# A nanobody against an Aspergillus flavus cupin protein

The target was the (S)-ureidoglycine aminohydrolase cupin domain-containing protein of Aspergillus flavus.

Target sequence: MSVGFSHHANADKDNAEKPISCDFFRLEKGSPLVHTYMCDEMKIITKGEFQISDETGQTVSAKPGDVFYFPRGTKATYTTESYGVGFYVWLFHSRRSDEC

Starting nanobody (VHH), numbered sequentially along the chain: QVQLQESGGGLVQAGGSLRLSCAASGGTFSRGSMAWFRQAPGKAREFAAGIQWYLGYTDYEDSVKGRFTISRDNAKNTMYLQMNSLKPEDTAVYYCAALPGIFGLNLDDESKYKYWGKGTQVTVSS

Computed backbone of the complex, before any changes:
């Protein structure tokens, strides 16, 4: 299993137009996770480690406490030699999850 | 190939000012981060100031807050460090560092930066 659990929460009761939302994700060692960000996203690494690459081939090693910003439209590739956990936050309408 | 060139270093009396420049070439930094690190004689290199290029988010080492201002000029692909109220303890070689493409916000983490300039000497006399 390369991508795991979710604790998705959002504040659409407090702001139906653009509720703040958050979740955790987990990646196990395995196939790379390729993700295109549909929304602007802030992310902090909470456990394990990742290698994170962008479309230019630039790669950074990420460890617990590292914080990243991924603007909408970014395509990133995640790998890990063990596992990694991140917590991330974005703005989107929960009833239309493909919109930000 | 990304290259960084520092300039603007020199000798200045305590209380004076200098402006450092770091011109970046060979890449696109529209989404990256850049920073100034400094190394005093006989000491480890330490973070001074950083900027996340896209967000304009900045961070400063405590001893330079209020005296140093980091900024950028996107058209020239150049980062600046305005250093005011200089003190003898600011004497160091100042290095420009860059991480293009990846939007890290831990600007003070030396290990994140992929490209480094050769440094420019700043000497503050008492």
């Amino acid at each position: 299993m390369s991508v795991g659990f979710s604790h998705h929460a959002n504040a659409d009761k407090d702001n139906a137009e653009k509720p703040i939302s958050c979740d955790f994700f987990r990646l196990e060692k395995g196939s790379p996770l390729v993700h295109t960000y549909m929304c602007d996203e802030m992310k902090i690494i909470t456990k394990g480690e990742f290698q994170i690459s962008d479309e230019t081939g630039q790669t950074v090693s990420a460890k617990p406490g590292d914080v990243f910003y991924f603007p909408r439209g970014t395509k990133a590739t995640y790998t890990t030699e063990s596992y990694g956990v991140g917590f991330y936050v974005w703005l989107f309408h929960s009833r239309r999850s493909d919109e930000c | 190939q990304v290259q960084l060139q520092e300039s603007g270093g020199g000798l200045v009396q305590a209380g004076g000012s200098l402006r450092l420049s770091c011109a970046a070439s060979g890449g696109t930094f529209s989404r990256g981060s850049m920073a100034w690190f400094r190394q005093a004689p006989g000491k480890a290199r330490e973070f001074a100031a950083g900027i996340q290029w896209y967000l304009g988010y900045t961070d400063y080492e405590d001893s330079v807050k209020g005296r140093f201002t980091i900024s950028r000029d996107n058209a020239k692909n150049t980062m600046y460090l305005q250093m005011n109220s200089l003190k003898p303890e600011d004497t160091a070689v100042y290095y420009c560092a860059a991480l293009p493409g990846i939007f890290g916000l831990n600007l003070d983490d030396e290990s994140k930066y992929k490209y480094w300039g050769k440094g420019t000497q700043v000497t503050v006399s008492s």

Every structure and outcome described here was computed, and none has been confirmed by experiment.

## The CDR3 loop along the target's strands

The first candidate, Gly101→His in the binder's CDR3, was predicted to be tolerated, with no clear change in binding. Glycine had only grazed target Asp54, whereas histidine lay against Asp54, Thr56 and Gln58. Elsewhere, binder Leu99 reached target Gln58 and Val60, binder Leu105 exchanged target Met42 for Phe68, and binder Lys112 left target Val60. The extra contact brought no net benefit, and the starting sequence remained the best design so far.

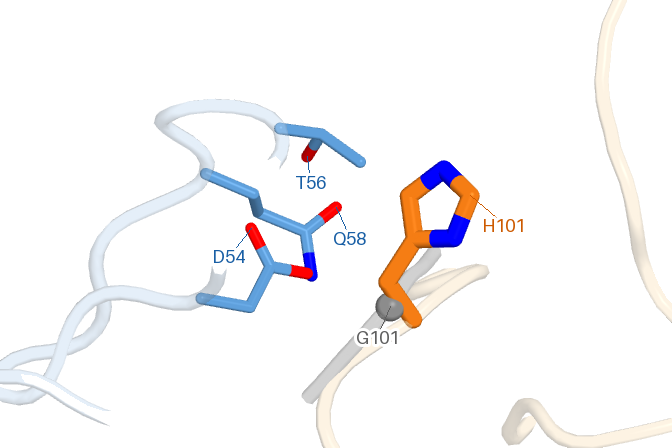
Gly101→His is shown with the old residue in gray, the new side chain in orange and target Asp54, Thr56 and Gln58 in blue. The close-ups each come from a single predicted structure, whose polar contacts are dashed; the text goes by what most predictions agree on, which may be fewer bonds.

Leu105→Asn, further along the loop, was predicted to diminish binding sharply. Leucine had rested on target Met42 and Val67 while hydrogen bonding to Val67, backbone to backbone. With asparagine, the nanobody could not be placed reliably. A polar amide was probably a poor substitute for leucine against these nonpolar side chains.

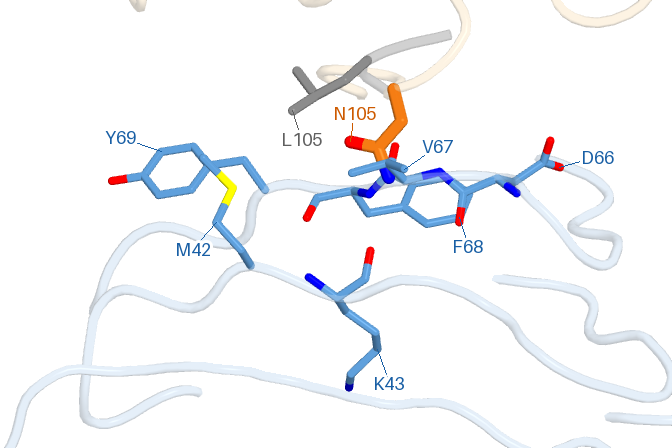
Leu105→Asn is laid onto the earlier design's pose, near target Met42, Val67 and Tyr69.

Asn106→Glu gave a far poorer predicted binder. The asparagine had touched target Asp66 and hydrogen bonded to the backbone of Gly65 and Val67, and no dependable binding mode emerged without it. Glutamate is longer, cannot donate hydrogen bonds from its charged side chain and would bring negative charge toward Asp66, any of which could have contributed.

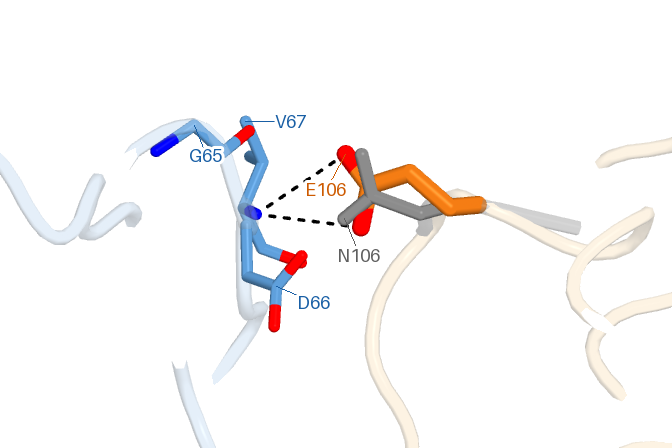
Asn106→Glu appears beside target Gly65, Asp66 and Val67.

Asp109→Tyr underperformed severely in silico. Aspartate had formed a salt bridge with target Lys63, although it also sat near the like-charged Asp66. The tyrosine variant had no convincing bound arrangement, suggesting that the lost salt bridge or the added bulk outweighed any relief from repulsion.

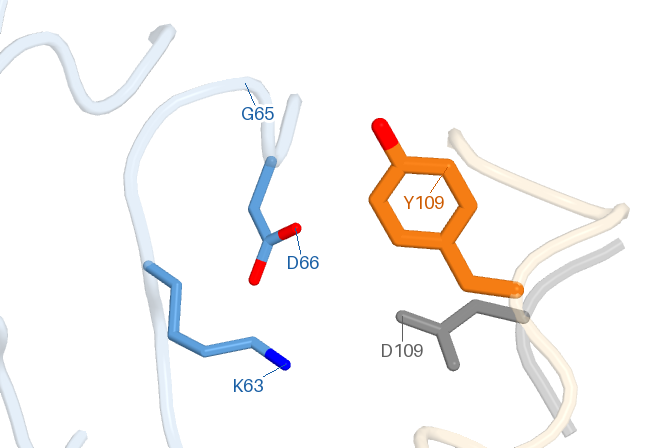
Asp109→Tyr is drawn with target Lys63, Gly65 and Asp66.

## CDR2 and target Tyr69

Leu55→Ala, in the binder's CDR2, was predicted to be damaging. Alanine still touched target Tyr69, as leucine had, but its methyl group presumably covered less of the aromatic ring.

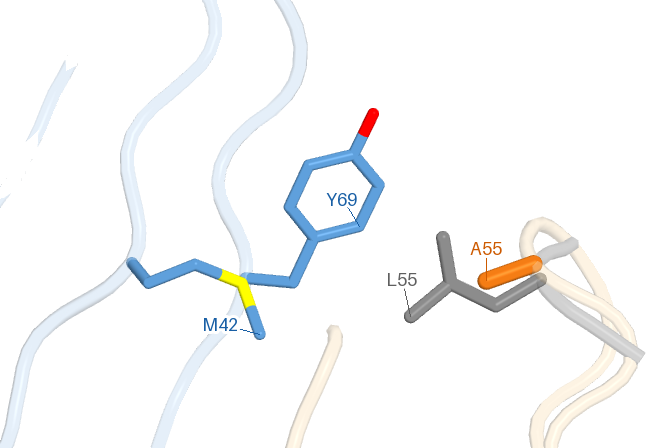
Leu55→Ala is shown next to target Met42 and Tyr69.

Leu55→Trp was also a poorer predicted binder than the starting design. Tryptophan kept the contact with target Tyr69 and extended to Met42, while the backbone of binder Pro100 gained a hydrogen bond to target Gln58. These gains did not explain the result. Since both a smaller and a larger side chain fell short, leucine's size and shape may have fitted best.

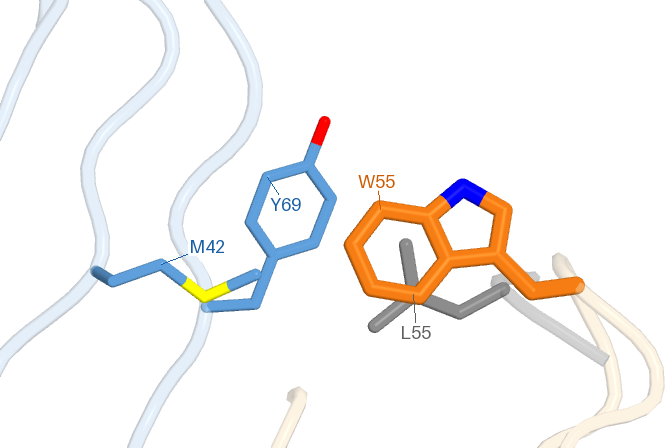
Leu55→Trp is shown with target Met42 and Tyr69.

## The middle of CDR3 and target Val67 and Phe68

Ile102→Leu was predicted to diminish binding. Isoleucine had nestled against target Ser53, Asp54, Val60 and Phe68. Leucine instead touched Asp54 and Thr74 and made a backbone hydrogen bond to Asp54, while binder Leu105 lost target Met42. Moving the side chain's branch point outward apparently cost useful hydrophobic contact with Val60 and Phe68.

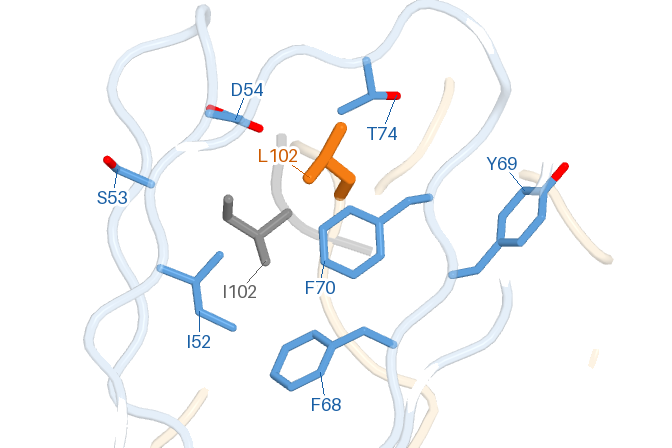
Ile102→Leu is drawn among target residues including Ser53, Asp54, Phe68 and Thr74.

Asn106→Tyr was predicted to be highly damaging. Where asparagine had bonded to the backbone of target Gly65 and Val67, tyrosine yielded no trustworthy complex. Because tyrosine is neutral, charge alone could not account for both results at this position. The site more likely depended on a short amide with suitable hydrogen-bonding geometry.

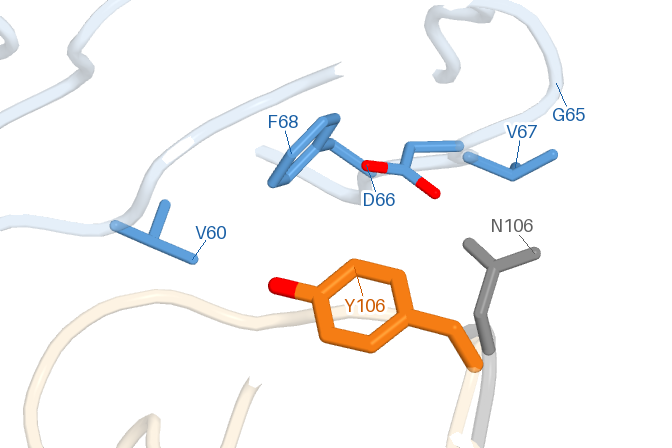
Asn106→Tyr appears with target Val60 and the stretch from Gly65 to Phe68.

Leu105→Tyr underperformed by a wide margin in silico. The binder's position became uncertain, leaving no new contacts to interpret. A rigid ring with a polar tip may have been ill suited to the space that leucine filled beside target Met42 and Val67.

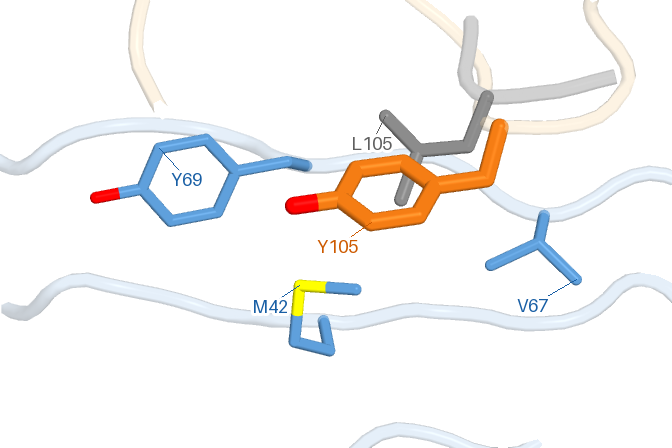
Leu105→Tyr is shown near target Met42, Val67 and Tyr69.

Leu105→Lys likewise produced a much poorer predicted binder, with no well-defined complex. Lysine would have brought a charge to the nonpolar patch at target Met42 and Val67. Together, the polar, aromatic and charged replacements pointed to a preference for an aliphatic side chain of about leucine's size.

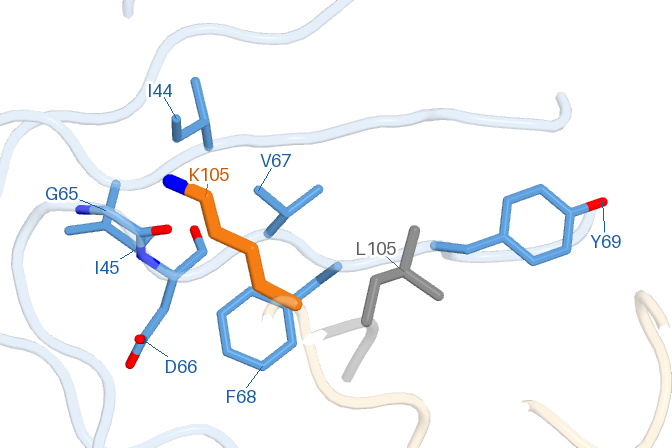
Lysine from Leu105→Lys is superimposed on the earlier design's pose, with target Ile44, Ile45 and Gly65 through Tyr69.

Gly104→Phe was predicted to boost binding. Glycine had scarcely reached target Val67 and Phe68, whereas the new ring settled against Phe68, and binder Leu99 gained contact with target Val60. The benefit plausibly came from covering aromatic surface that glycine had left unused. This candidate became the best design so far, and its mutation was carried forward.

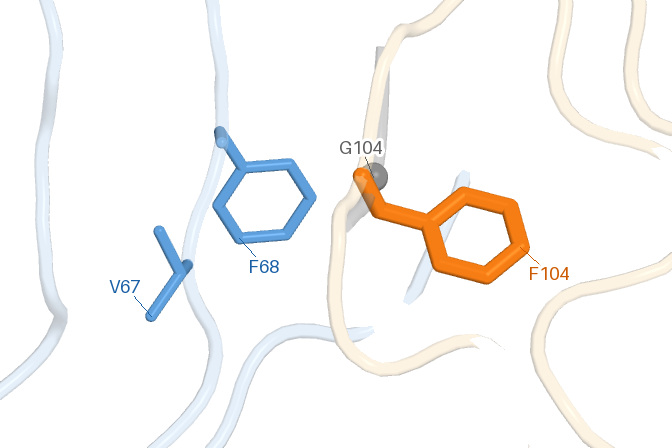
Gly104→Phe is drawn beside target Val67 and Phe68.

## The end of CDR3 and target Lys63 and Asp66

Lys112→Asp, made in the Phe104 design, was predicted to diminish binding greatly. Lysine had leaned on target Val60 and Asp66, hydrogen bonded to the Ser61 backbone and formed a salt bridge with Asp66, despite the nearby positive charge of Lys63. Aspartate reversed this pattern, pairing with Lys63 and facing a like charge at Asp66. Binder Ser111 also gained a hydrogen bond to target Lys63, and binder Asn106 a contact with target Val67, but these apparently could not replace what the long lysine had supplied.

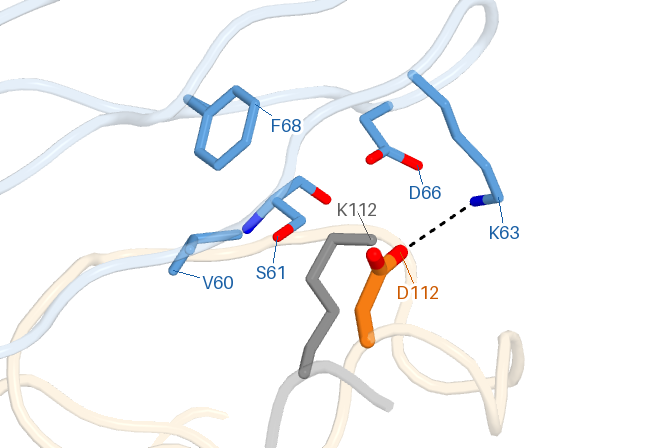
Lys112→Asp is shown with target Val60, Ser61, Lys63, Asp66 and Phe68.

Lys112→Gly was a far poorer predicted binder as well. Glycine retained only a faint contact with target Val60. Binder Ser111 again bonded to target Lys63, and binder Phe104 and Leu105 reached target Asp66 and Phe68, respectively. Since glycine added no repelling charge, the loss of lysine's interactions was the likeliest cause shared by both mutations. Neither was kept.

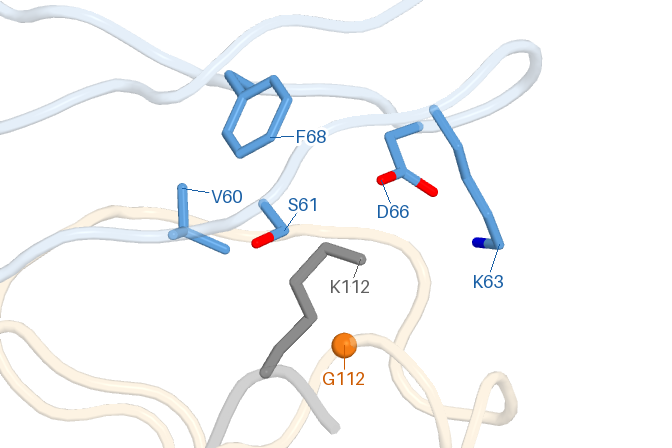
Lys112→Gly appears alongside target Val60, Ser61, Lys63, Asp66 and Phe68.

## The loops around target Phe68, Tyr69 and Pro71

Phe103→Val, in CDR3, outperformed the best design so far in silico. Phenylalanine had contacted target Tyr69 and Pro71 and made a main-chain hydrogen bond with the Tyr69 backbone. Valine preserved both interactions with Tyr69, while binder Arg31 in CDR1 took over the contact with Pro71. The contacts alone did not explain the gain, although a β-branched residue may have favored the extended backbone needed to pair with a strand. Val103 joined Phe104 in the new best design so far.

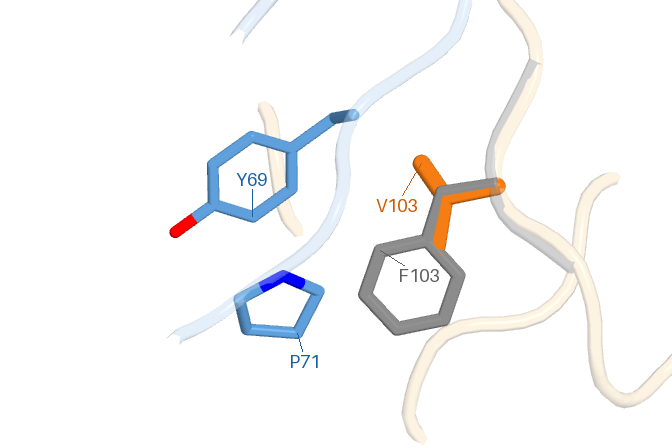
Phe103→Val is drawn with target Tyr69 and Pro71.

Ile102→Val was predicted to be tolerated but not advantageous. Valine gave up target Ser53 and Asp54 yet held on to Val60 and Phe68. Binder Arg31 hydrogen bonded to target Thr74, binder Tyr54 met target Pro71, and binder Phe104 replaced Lys112 in packing against target Asp66. Set beside the earlier leucine result, this suggested that β-branching and contact with Val60 and Phe68 mattered most here. Ile102 was retained.

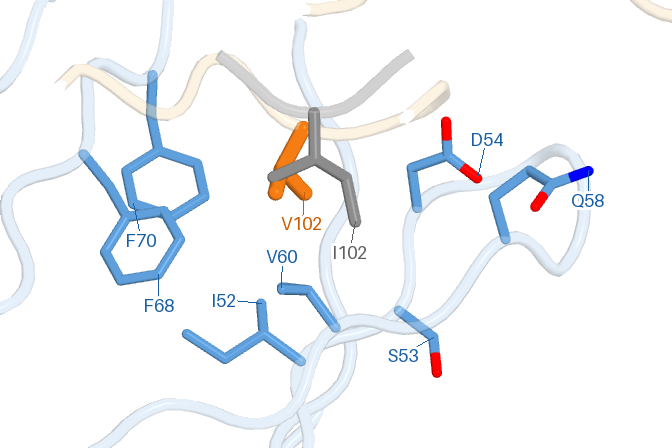
Ile102→Val is shown among target residues including Ser53, Asp54, Val60 and Phe68.

Trp53→Phe, in CDR2, left predicted binding about the same. Neither ring made a persistent contact with the target, which probably explained the tolerance. Binder Arg31 gained a hydrogen bond to target Thr74, and binder Tyr54 and Leu105 reached target Pro71 and Met42, respectively, without evident benefit. The mutation was not carried forward.

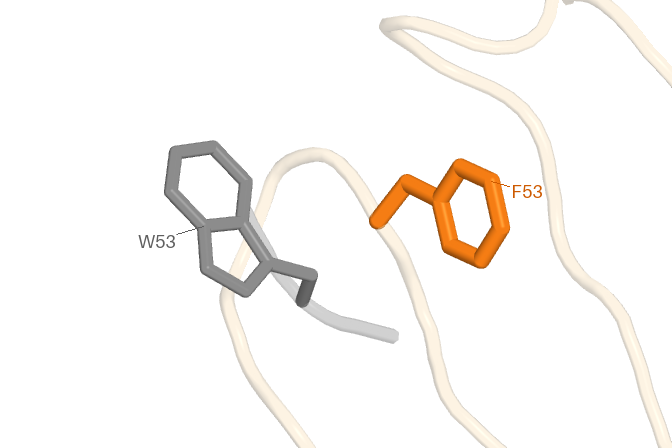
Trp53→Phe is shown with no target residue close enough to be drawn.

## The interface as a whole

The best design overall carried Phe103→Val/Gly104→Phe and was a far better predicted binder than the starting nanobody, with a confidently modelled interface.

Final sequence: QVQLQESGGGLVQAGGSLRLSCAASGGTFSRGSMAWFRQAPGKAREFAAGIQWYLGYTDYEDSVKGRFTISRDNAKNTMYLQMNSLKPEDTAVYYCAALPGIVFLNLDDESKYKYWGKGTQVTVSS

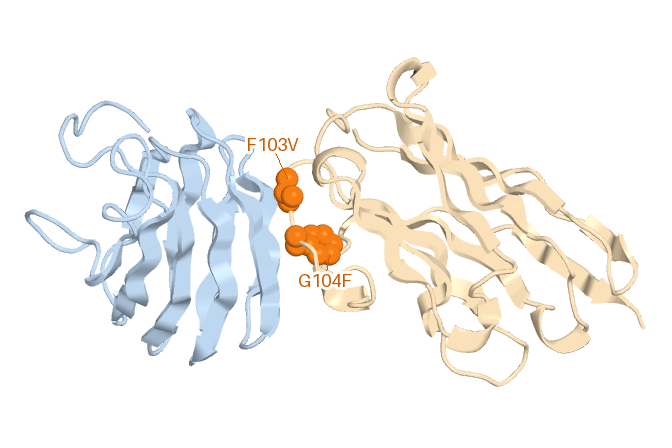
The final complex is shown with the target in pale blue, the binder in pale orange and the side chains from Phe103→Val/Gly104→Phe as orange spheres.

The predictions favored a CDR3 that paired with the target strand from Val67 to Tyr69 through the backbones of binder residues 103 and 105, with nonpolar side chains around that pairing. They preferred isoleucine or valine at 102 against target Val60 and Phe68, valine over phenylalanine at 103, phenylalanine over glycine at 104 against target Phe68, and leucine at 105 against target Val67. In CDR2, a medium-sized leucine at 55 best suited target Tyr69.

At the polar end of the site, the predictions favored keeping binder Asn106 for the target backbone, Asp109 for target Lys63 and Lys112 for target Ser61 and Asp66. They argued most strongly against the replacements tried at these positions and against polar, charged or aromatic residues at 105. They also disfavored leucine at 102 and much smaller or larger residues at 55. Added contact alone, as at 101, was not enough to improve predicted binding.